# A nanobody against an S4 domain protein, round by round

The target is an RNA-binding S4 domain-containing protein from Alphaproteobacteria; S4 domains are small folds known for binding structured RNA. The binder is a nanobody, numbered here sequentially along the chain.

Target sequence: MPETPTEGLRLDKWLWRARFFKTRGLAAKTAEKGFRLNGERSRKTHALVRPGDVLTFRQGAEVRVVRVRALGTRRGPAPEAATLFEDLDPPTAGAGR

Starting design: QVQLQESGGGLVQAGGSLRLSCAASGRIDISRVVGWFRQAPGKEREFVAAVSGRGGRTYNADSVKGRFTISRDNAKNTVSLQMNSLKPEDTAVYYCAALGRSDDDDDIEYYWGQGTQVTVSS

Computed backbone of the complex, before any changes:
């Protein structure tokens, strides 16, 4: 059976599916440096995330705060990926600091 | 150091209202995301509501949508959570949290309050 989106999804896979990282390997490496799940610190890339959870993680120089809206079924194009989360602290225009 | 101080918790009858406040002291600018999490006994911590940016865009968990309203008062450096139509299921310790700036360390810094108890009796 393929993975079911209703139970939970590994953090590294969800981050990749939501297009925060180009590969699952990059998502896993970034998560291993530390992230927060509903404010609790973790380094477990296989931690299960579920709709409603708030994730705080580093993406390059930015710290992202997102609420999981859906787990998705695949890594689709950017507009589809954007539906998987709600940005609670969107970065300002441009990537620079 | 930086401190967040919650106030406004207490005991209230089902259907009633409470207003929580979160005040930041020191040199903390809470102009990024600030919000509320809650934790009931035997349950995991869950997101309740957040407000972000100077524009004050707000976000609510589905379970409290339409009943809770988060707001920010930049002049007072405070965030408030108006809780209406309270239910026994809203009973929890409510924590104010603000995203800090990450230093060069391996951590993403959150500032947390001590928590305030909200108890909703039937």
């Amino acid at each position: 059976m393929p993975e079911t989106p209703t139970e939970g999804l590994r953090l590294d896979k969800w981050l990749w599916r939501a297009r925060f990282f180009k590969t699952r390997g990059l998502a896993a490496k970034t998560a291993e440096k530390g992230f927060r799940l509903n404010g609790e610190r973790s380094r477990k890339t296989h931690a299960l995330v579920r709709p409603g959870d708030v994730l705080t993680f580093r993406q390059g120089a930015e710290v992202r705060v997102v609420r999981v809206r859906a787990l998705g079924t695949r890594r689709g194009p950017a507009p589809e990926a954007a539906t998987l989360f709600e940005d609670l602290d969107p970065p300002t225009a441009g990537a620079g600091r | 150091q930086v401190q967040l101080q919650e106030s406004g918790g207490g005991l209230v009858q089902a259907g009633g209202s409470l207003r929580l406040s979160c005040a930041a002291s020191g040199r903390i600018d809470i102009s990024r995301v600030v919000g509320w999490f809650r934790q009931a006994p035997g349950k995991e911590r869950e997101f309740v509501a957040a407000v972000s940016g100077r524009g004050g865009r707000t976000y609510n968990a589905d379970s409290v949508k339409g009943r809770f309203t988060i707001s920010r008062d930049n002049a007072k450096n405070t965030v408030s959570l108006q809780m209406n139509s309270l239910k026994p299921e809203d009973t929890a310790v409510y924590y104010c949290a603000a995203l800090g700036r990450s230093d060069d360390d391996d951590d993403i810094e959150y500032y947390w309050g001590q928590g305030t108890q909200v108890t909703v009796s039937s």

Every structure and every binding effect described here is computed, not measured in a laboratory.

The starting design sits across two different kinds of surface. Its third loop (CDR3) lies along a strongly basic stretch of the target, where binder Asp107 forms salt bridges with target Arg36 and Arg41, and binder Tyr110 packs on target Arg36 and Thr56. Its first two loops (CDR1 and CDR2) face a more acidic segment, target Glu86 to Asp89. There binder Arg32 forms a salt bridge with target Asp89, and binder Tyr59 packs on target Glu86 and Leu88. Framework residues Phe37 and Phe47 fill in between, both against target Val54.

Each round applies one or two substitutions to the baseline, meaning the design with the best predicted binding so far.

## 1. Aspartate 106 to glycine, tyrosine 110 to alanine

This round changes two CDR3 residues, aspartate 106 to glycine and tyrosine 110 to alanine. Predicted affinity is essentially unchanged, and the baseline stays as it is. Asp106 has only slight contact with target Lys33, whereas Gly106 makes a backbone hydrogen bond to target Arg58. Tyr110 gives up its hydrogen bond and packing on target Thr56, but Ala110 still packs on target Arg36, where binder Ile108 now packs too. The new contacts may offset the lost ones.

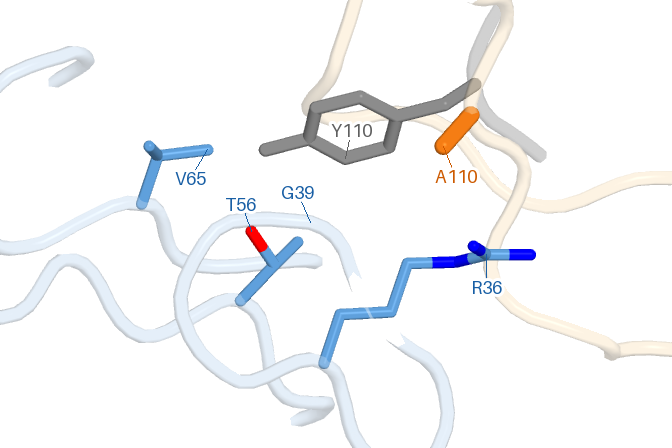
Close-up of tyrosine 110 to alanine, old side chain gray and new one orange, with target Arg36, Gly39, Thr56 and Val65 in blue. In every panel, a dashed line is a polar contact in that particular model; the description keeps to bonds found in a majority of the models.

## 2. Isoleucine 108 to leucine, tyrosine 110 to methionine

Two neighbors in CDR3 change together: isoleucine 108 to leucine and tyrosine 110 to methionine. Computed binding goes down, so the baseline is kept. Leu108 reproduces the contacts of Ile108, with its backbone hydrogen bond to target Arg36 and packing on target Thr56, Phe57 and Val63. Met110 packs on target Arg36 and Gly39 but loses the hydrogen bond to target Thr56. That loss may contribute, though it cannot be the whole story, since alanine 110 lost the same bond in round 1 without a predicted penalty.

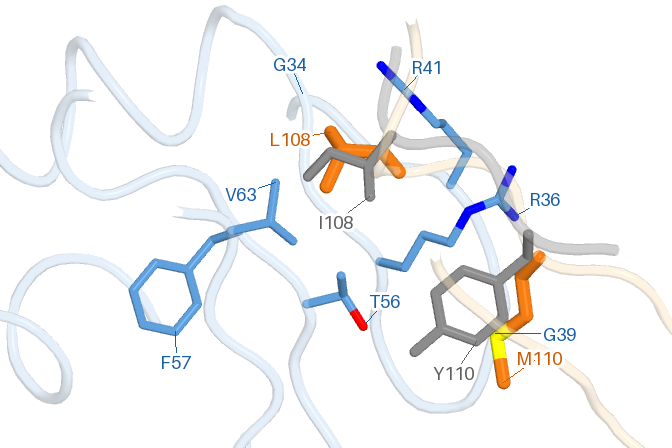
Close-up of isoleucine 108 to leucine and tyrosine 110 to methionine, with target Gly34, Arg36, Gly39, Arg41, Thr56, Phe57 and Val63.

## 3. Serine 52 to tyrosine, aspartate 103 to glutamine

Here serine 52 in CDR2 becomes tyrosine, and aspartate 103 in CDR3 becomes glutamine. The pair is expected to reduce affinity by a large margin, and the baseline stands. Ser52 is small and hydrogen-bonds to the backbone of target Leu88; Asp103 only grazes target Arg58. With both changed, the model no longer places the binder reliably, so the new contacts cannot be read. The bulk of tyrosine at a site occupied by serine is a plausible cause, but the round does not separate the two substitutions.

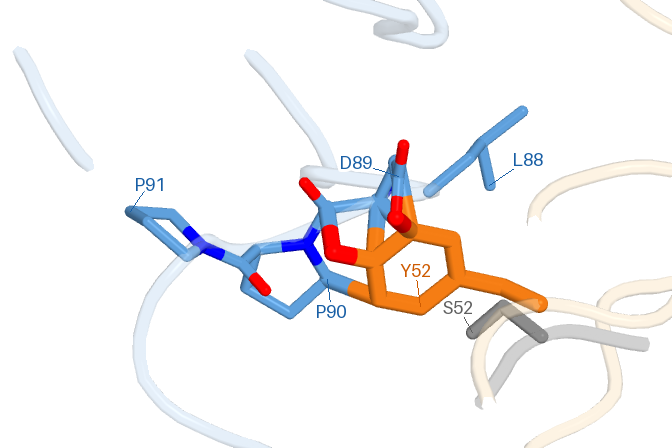
Close-up of serine 52 to tyrosine, with target Leu88, Asp89, Pro90 and Pro91.

## 4. Arginine 32 to glycine, aspartate 107 to asparagine

One charged residue is replaced at each end of the interface: arginine 32 to glycine in CDR1 and aspartate 107 to asparagine in CDR3. Predicted affinity is lower, and the baseline carries on unchanged. Arg32 packs on target Asp89 and forms a salt bridge with it; Gly32 has no lasting contact. Asp107 holds target Arg36 and Arg41 through salt bridges, while the neutral Asn107 makes only a light contact with target Arg58. Losing opposite-charge pairing at both sites probably explains the drop, in shares that remain unknown.

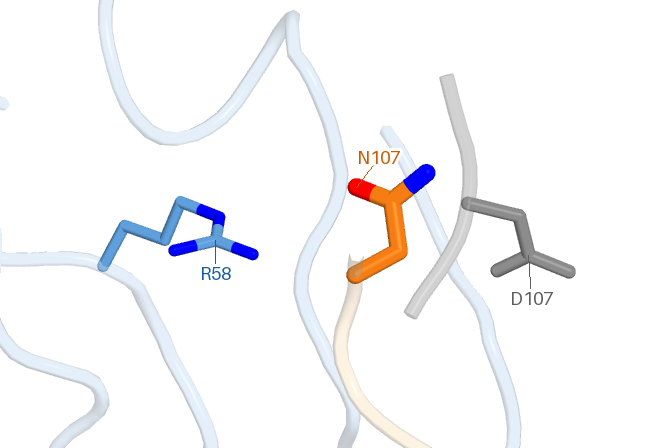
Close-up of aspartate 107 to asparagine, the old binder laid onto the new pose, with target Arg58.

## 5. Valine 33 to methionine, tyrosine 59 to methionine

Methionine enters twice, replacing valine 33 in CDR1 and tyrosine 59 in CDR2. Computed binding goes down, and the baseline is retained. Val33 packs on target Asp89, while Met33 turns to target Val65 and Leu88. Met59 keeps the packing on target Glu86 and Leu88 but cannot replace the tyrosine's hydrogen bond to the backbone of target Asp87. Binder Ser52 gains a hydrogen bond to target Asp89, evidently not enough to compensate. The lost polar contact at position 59 may matter, but the paired change at 33 leaves this open.

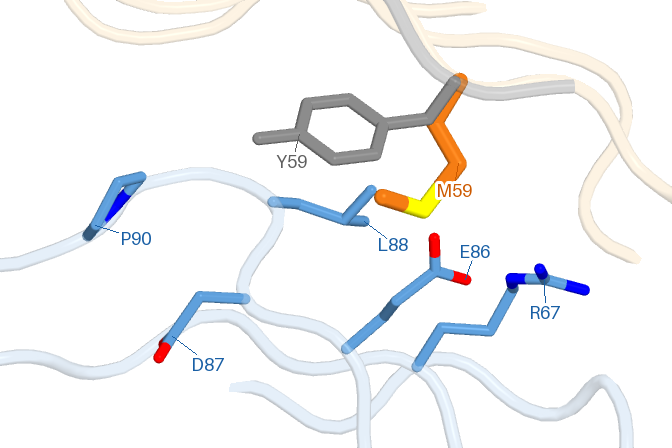
Close-up of tyrosine 59 to methionine, with target Arg67, Glu86, Asp87, Leu88 and Pro90.

## 6. Isoleucine 30 to serine, aspartate 103 to tyrosine

Isoleucine 30 in CDR1 becomes serine, and aspartate 103 in CDR3 becomes tyrosine. Predicted affinity is higher, and this design becomes the new baseline. Position 30 has no steady target contact before or after. Tyr103, by contrast, packs on target Arg58 and Val63 and hydrogen-bonds to Arg58, where Asp103 made only slight contact. An aromatic ring suits this mix of arginine and valine, so Tyr103 is the likelier contributor, though the pair was not separated. Elsewhere, binder Arg101 takes up a salt bridge with target Asp89 as Arg32 loses its own, Asp106 pairs with target Arg58, and Tyr59 loses its hydrogen bond to target Asp87.

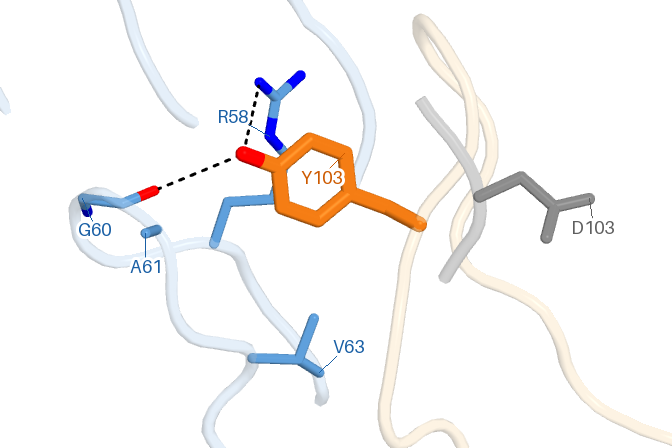
Close-up of aspartate 103 to tyrosine, the old binder laid onto the new pose, with target Arg58, Gly60, Ala61 and Val63.

## 7. Serine 52 to asparagine

A single CDR2 substitution, serine 52 to asparagine, is made on the new baseline. It is expected to enhance affinity, and it is carried forward. In this baseline Ser52 lies only lightly against target Leu88; Asn52 touches Leu88 and Pro90, still lightly. Binder Tyr59 regains its hydrogen bond to the backbone of target Asp87, while framework Arg45 loses its contacts with target Glu40. Asparagine's slightly longer polar side chain seems to fit here, but such modest contacts only partly explain the gain.

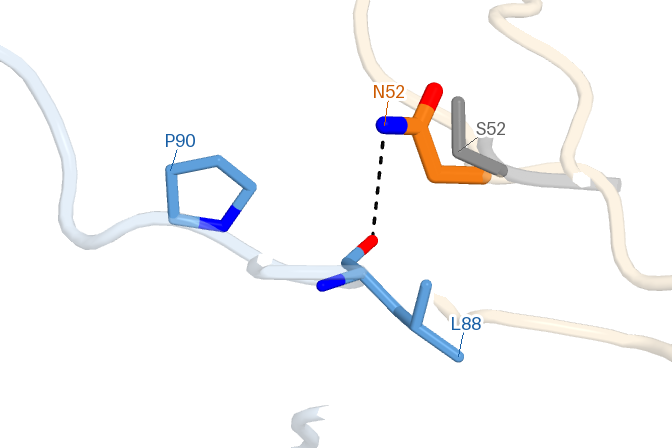
Close-up of serine 52 to asparagine, with target Leu88 and Pro90.

## 8. Isoleucine 28 to leucine, aspartate 107 to phenylalanine

Isoleucine 28 in CDR1 changes to leucine, and aspartate 107 in CDR3 to phenylalanine. Computed binding goes down, leaving the baseline in place. Neither residue at position 28 has a steady target contact. At 107, the salt bridges with target Arg36 and Arg41 give way to packing of Phe107 on target Gly34, Arg41, Ser42 and Arg43. Binder Ile108 gains packing on target Val63, but Tyr103 loses its hydrogen bond to target Arg58. The contacts do not show which substitution is responsible.

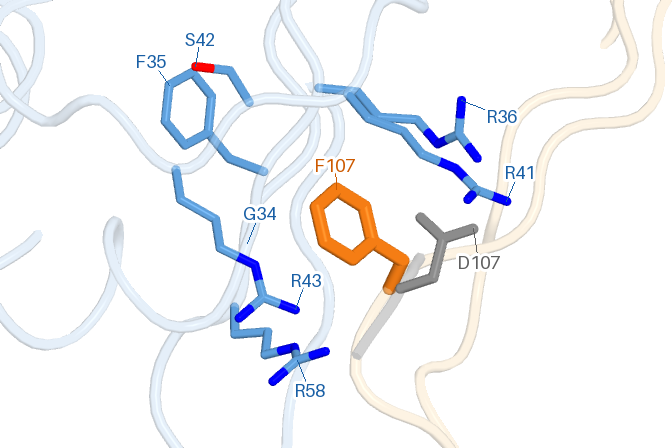
Close-up of aspartate 107 to phenylalanine, with target Gly34, Phe35, Arg36, Arg41, Ser42, Arg43 and Arg58.

## 9. Glutamate 109 to serine

Glutamate 109, in CDR3, is replaced by serine and nothing else changes. Predicted affinity is far lower, so the baseline is untouched. Neither Glu109 nor Ser109 has a steady contact with the target. What changes is nearby: binder Tyr103 loses its hydrogen bond to target Arg58 and its packing on Arg58 and Val63. Glu109 therefore seems to act indirectly, but the contacts do not reveal how.

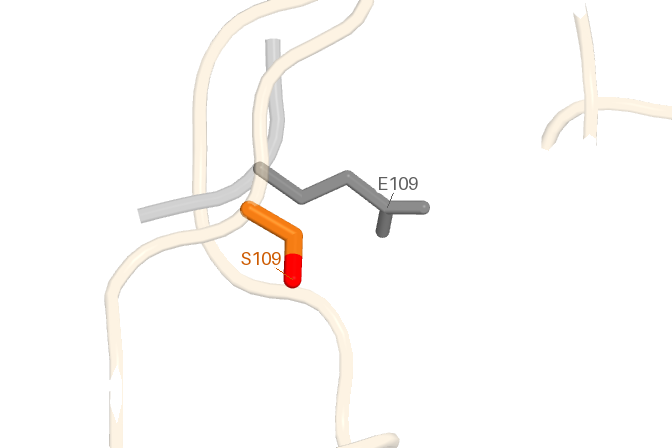
Close-up of glutamate 109 to serine, with no target residue close enough to be drawn.

## 10. Isoleucine 108 to leucine, tyrosine 110 to isoleucine

Position 108 again goes from isoleucine to leucine, this time with tyrosine 110 to isoleucine. The combination is expected to reduce affinity greatly, and the baseline holds. Leu108 keeps the backbone hydrogen bond to target Arg36 and adds packing on target Val63. Ile110 retains packing on target Arg36 but loses Gly39 and Thr56, including the hydrogen bond to Thr56. Binder Tyr103 also loses contacts with target Arg58 and Val63. The loss of the polar, aromatic tyrosine may contribute, but the effect cannot be assigned to either position.

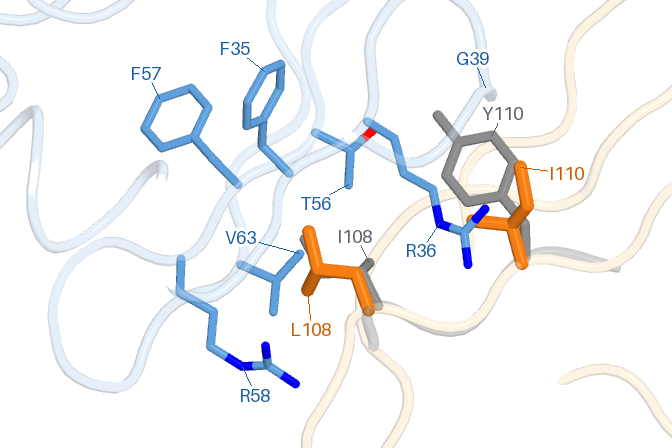
Close-up of isoleucine 108 to leucine and tyrosine 110 to isoleucine, with target Phe35, Arg36, Gly39, Thr56, Phe57, Arg58 and Val63.

## 11. Serine 31 to isoleucine, aspartate 107 to phenylalanine

Phenylalanine returns at aspartate 107, now accompanied by serine 31 to isoleucine in CDR1. Predicted affinity is higher, and the design becomes the new baseline. Phe107 again trades salt bridges for packing, here on target Gly34, Phe35, Arg36, Arg41, Ser42 and Arg43. Ser31 only brushed target Asp89, and Ile31 makes no steady contact, yet neighboring Arg32 regains its salt bridge with Asp89 and hydrogen-bonds to the backbone of target Val63. A broad aromatic surface can pack well over arginine side chains, but round 8 shows that Phe107 does not guarantee a predicted gain.

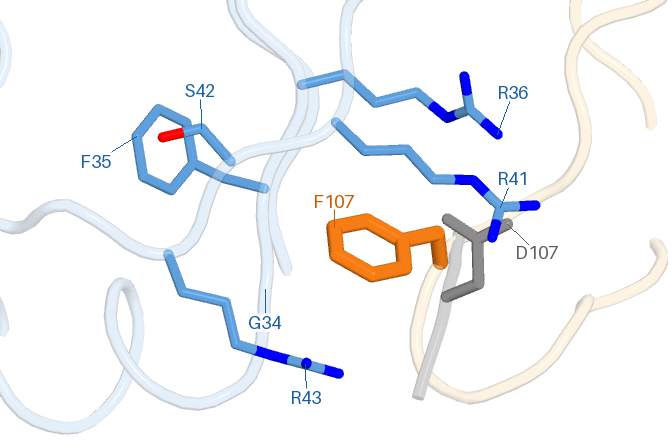
Close-up of aspartate 107 to phenylalanine, with target Gly34, Phe35, Arg36, Arg41, Ser42 and Arg43.

## 12. Tyrosine 59 to methionine, aspartate 106 to glutamate

Tyrosine 59 in CDR2 becomes methionine, and aspartate 106 in CDR3 becomes glutamate. Computed binding goes down, and the baseline remains. Glu106 preserves the salt bridge with target Arg43. Met59 still packs on target Glu86 and Leu88 but loses its contacts with target Asp87, including the backbone hydrogen bond. Methionine's inability to form that bond is a reasonable suspect, though not an isolated one.

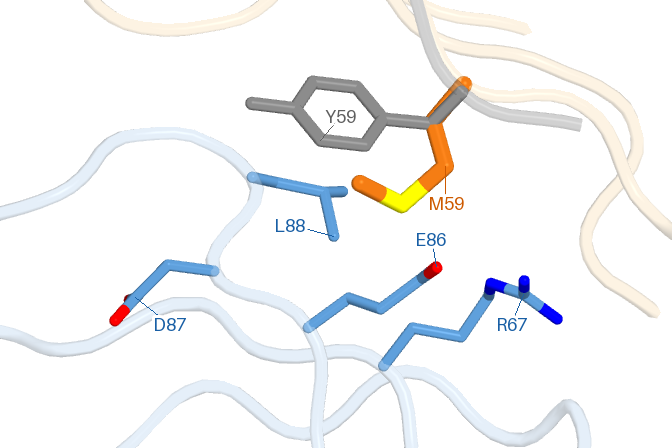
Close-up of tyrosine 59 to methionine, with target Arg67, Glu86, Asp87 and Leu88.

## 13. Aspartate 104 to tyrosine, phenylalanine 107 to glutamine

Both substitutions fall in CDR3: aspartate 104 to tyrosine and phenylalanine 107 to glutamine. Predicted affinity barely moves, and the baseline is kept. Asp104 loses its salt bridge with target Arg41, while Tyr104 gains a backbone hydrogen bond to target Arg58. Phe107 gives up its broad packing, but Gln107 packs on target Arg41 and hydrogen-bonds to it. These polar contacts may make up for what is lost.

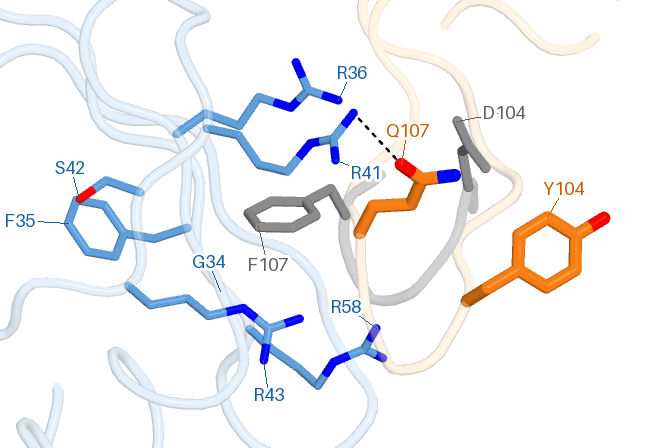
Close-up of aspartate 104 to tyrosine and phenylalanine 107 to glutamine, with target Gly34, Phe35, Arg36, Arg41, Ser42, Arg43 and Arg58.

## 14. Arginine 32 to threonine, arginine 54 to phenylalanine

Two arginines are replaced, arginine 32 in CDR1 by threonine and arginine 54 in CDR2 by phenylalanine. The pair is expected to reduce affinity, and the baseline stays. Both arginines form salt bridges with target Asp89, and Arg54 also hydrogen-bonds to the backbone of target Pro90. Thr32 keeps only a hydrogen bond to Asp89, and Phe54 finds no steady contact. Removing positive charge beside an aspartate is the likely reason.

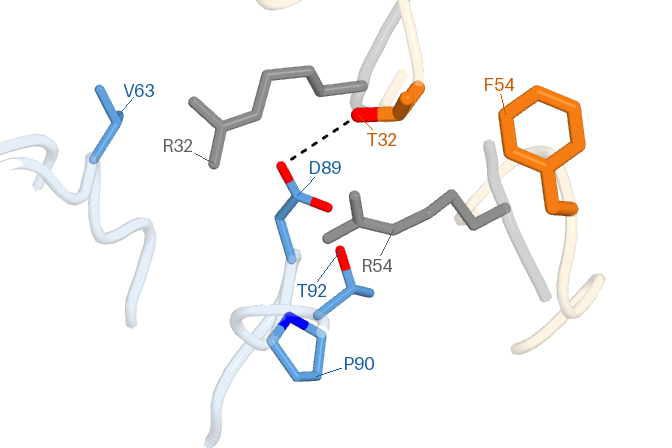
Close-up of arginine 32 to threonine and arginine 54 to phenylalanine, with target Val63, Asp89, Pro90 and Thr92.

## 15. Tyrosine 59 to arginine

Tyrosine 59 alone changes, to arginine. Computed binding stays about level, so the baseline does not move. Arg59 loses the hydrogen bond to the backbone of target Asp87 but still packs on target Glu86 and Leu88, and it adds a salt bridge with Glu86. Opposite charge probably compensates for the missing tyrosine contact.

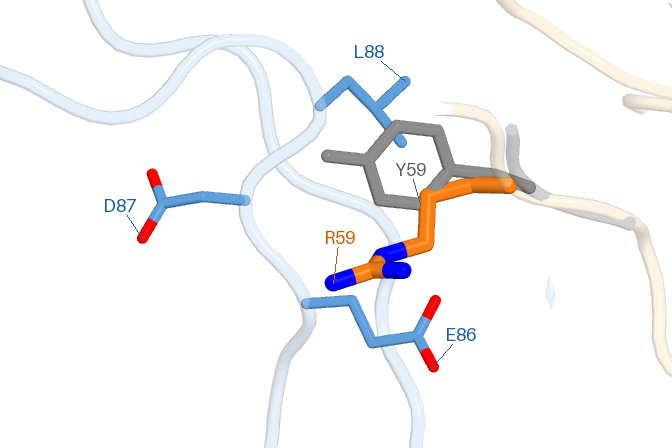
Close-up of tyrosine 59 to arginine, with target Glu86, Asp87 and Leu88.

## 16. Arginine 54 to phenylalanine, tyrosine 110 to arginine

Arginine 54 again becomes phenylalanine, now with tyrosine 110 to arginine in CDR3. Predicted affinity is far lower, and the baseline survives. Phe54 once more lacks the contacts that Arg54 makes with target Asp89 and Pro90. Arg110 loses all steady contact with the target, including target Arg36, Gly39 and Thr56, and the whole binder shifts. Like charges repel, so an arginine near target Arg36 is a plausible problem, but the loss of Arg54 contributes an unknown share.

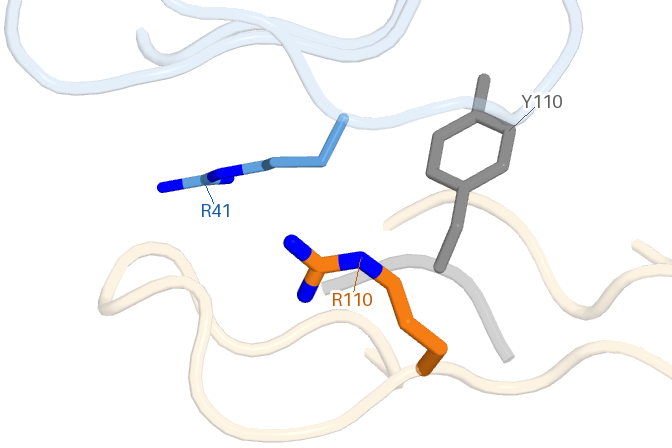
Close-up of tyrosine 110 to arginine, the old binder laid onto the new pose, with target Arg41.

## The final design

The best design is the baseline set in round 11. It carries serine 30, isoleucine 31, asparagine 52, tyrosine 103 and phenylalanine 107, and its predicted affinity is far higher than that of the starting design.

Final design: QVQLQESGGGLVQAGGSLRLSCAASGRIDSIRVVGWFRQAPGKEREFVAAVNGRGGRTYNADSVKGRFTISRDNAKNTVSLQMNSLKPEDTAVYYCAALGRSYDDDFIEYYWGQGTQVTVSS

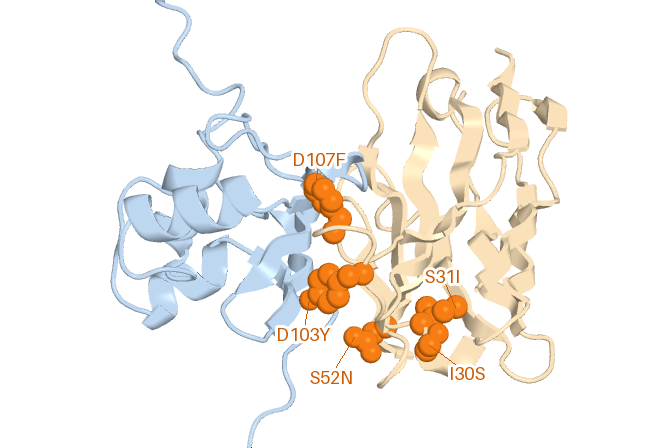
The whole final complex, target pale blue and binder pale orange, with the side chains that differ from the start as orange spheres.

## What this target wants from a binder

The predictions favor a binder that answers two surfaces at once. Toward the acidic segment around target Glu86 to Asp89, they favor positive charge at positions 32 and 54, since replacing either arginine always accompanied a predicted loss, though never alone. Position 52 suits a small polar residue: asparagine improved on serine by itself, while tyrosine coincided with a collapse in a paired round. At 59, tyrosine or arginine serves equally well, and methionine looks less suitable.

Toward the basic surface of target Arg36, Arg41, Arg43 and Arg58, the predictions favor a CDR3 that mixes acids with aromatics. Tyrosine at 103 and phenylalanine at 107 both arrived in improving pairs, but phenylalanine 107 also appeared in a losing one, so its value seems to depend on its partners. Asparagine at 107 is best avoided. The acids at 104 and 106 pair with target arginines, yet each was replaced in a paired round without a predicted loss, so neither looks indispensable.

Tyrosine remains the safest choice at 110. Alanine was tolerated in one pairing, but methionine, isoleucine and arginine all appeared in losing ones. Isoleucine 108 is also worth keeping, as leucine there was only ever tested in losing pairs. Finally, glutamate 109 deserves protection even without touching the target: changing it alone brought a large predicted loss, a reminder that a residue can matter through its neighbors.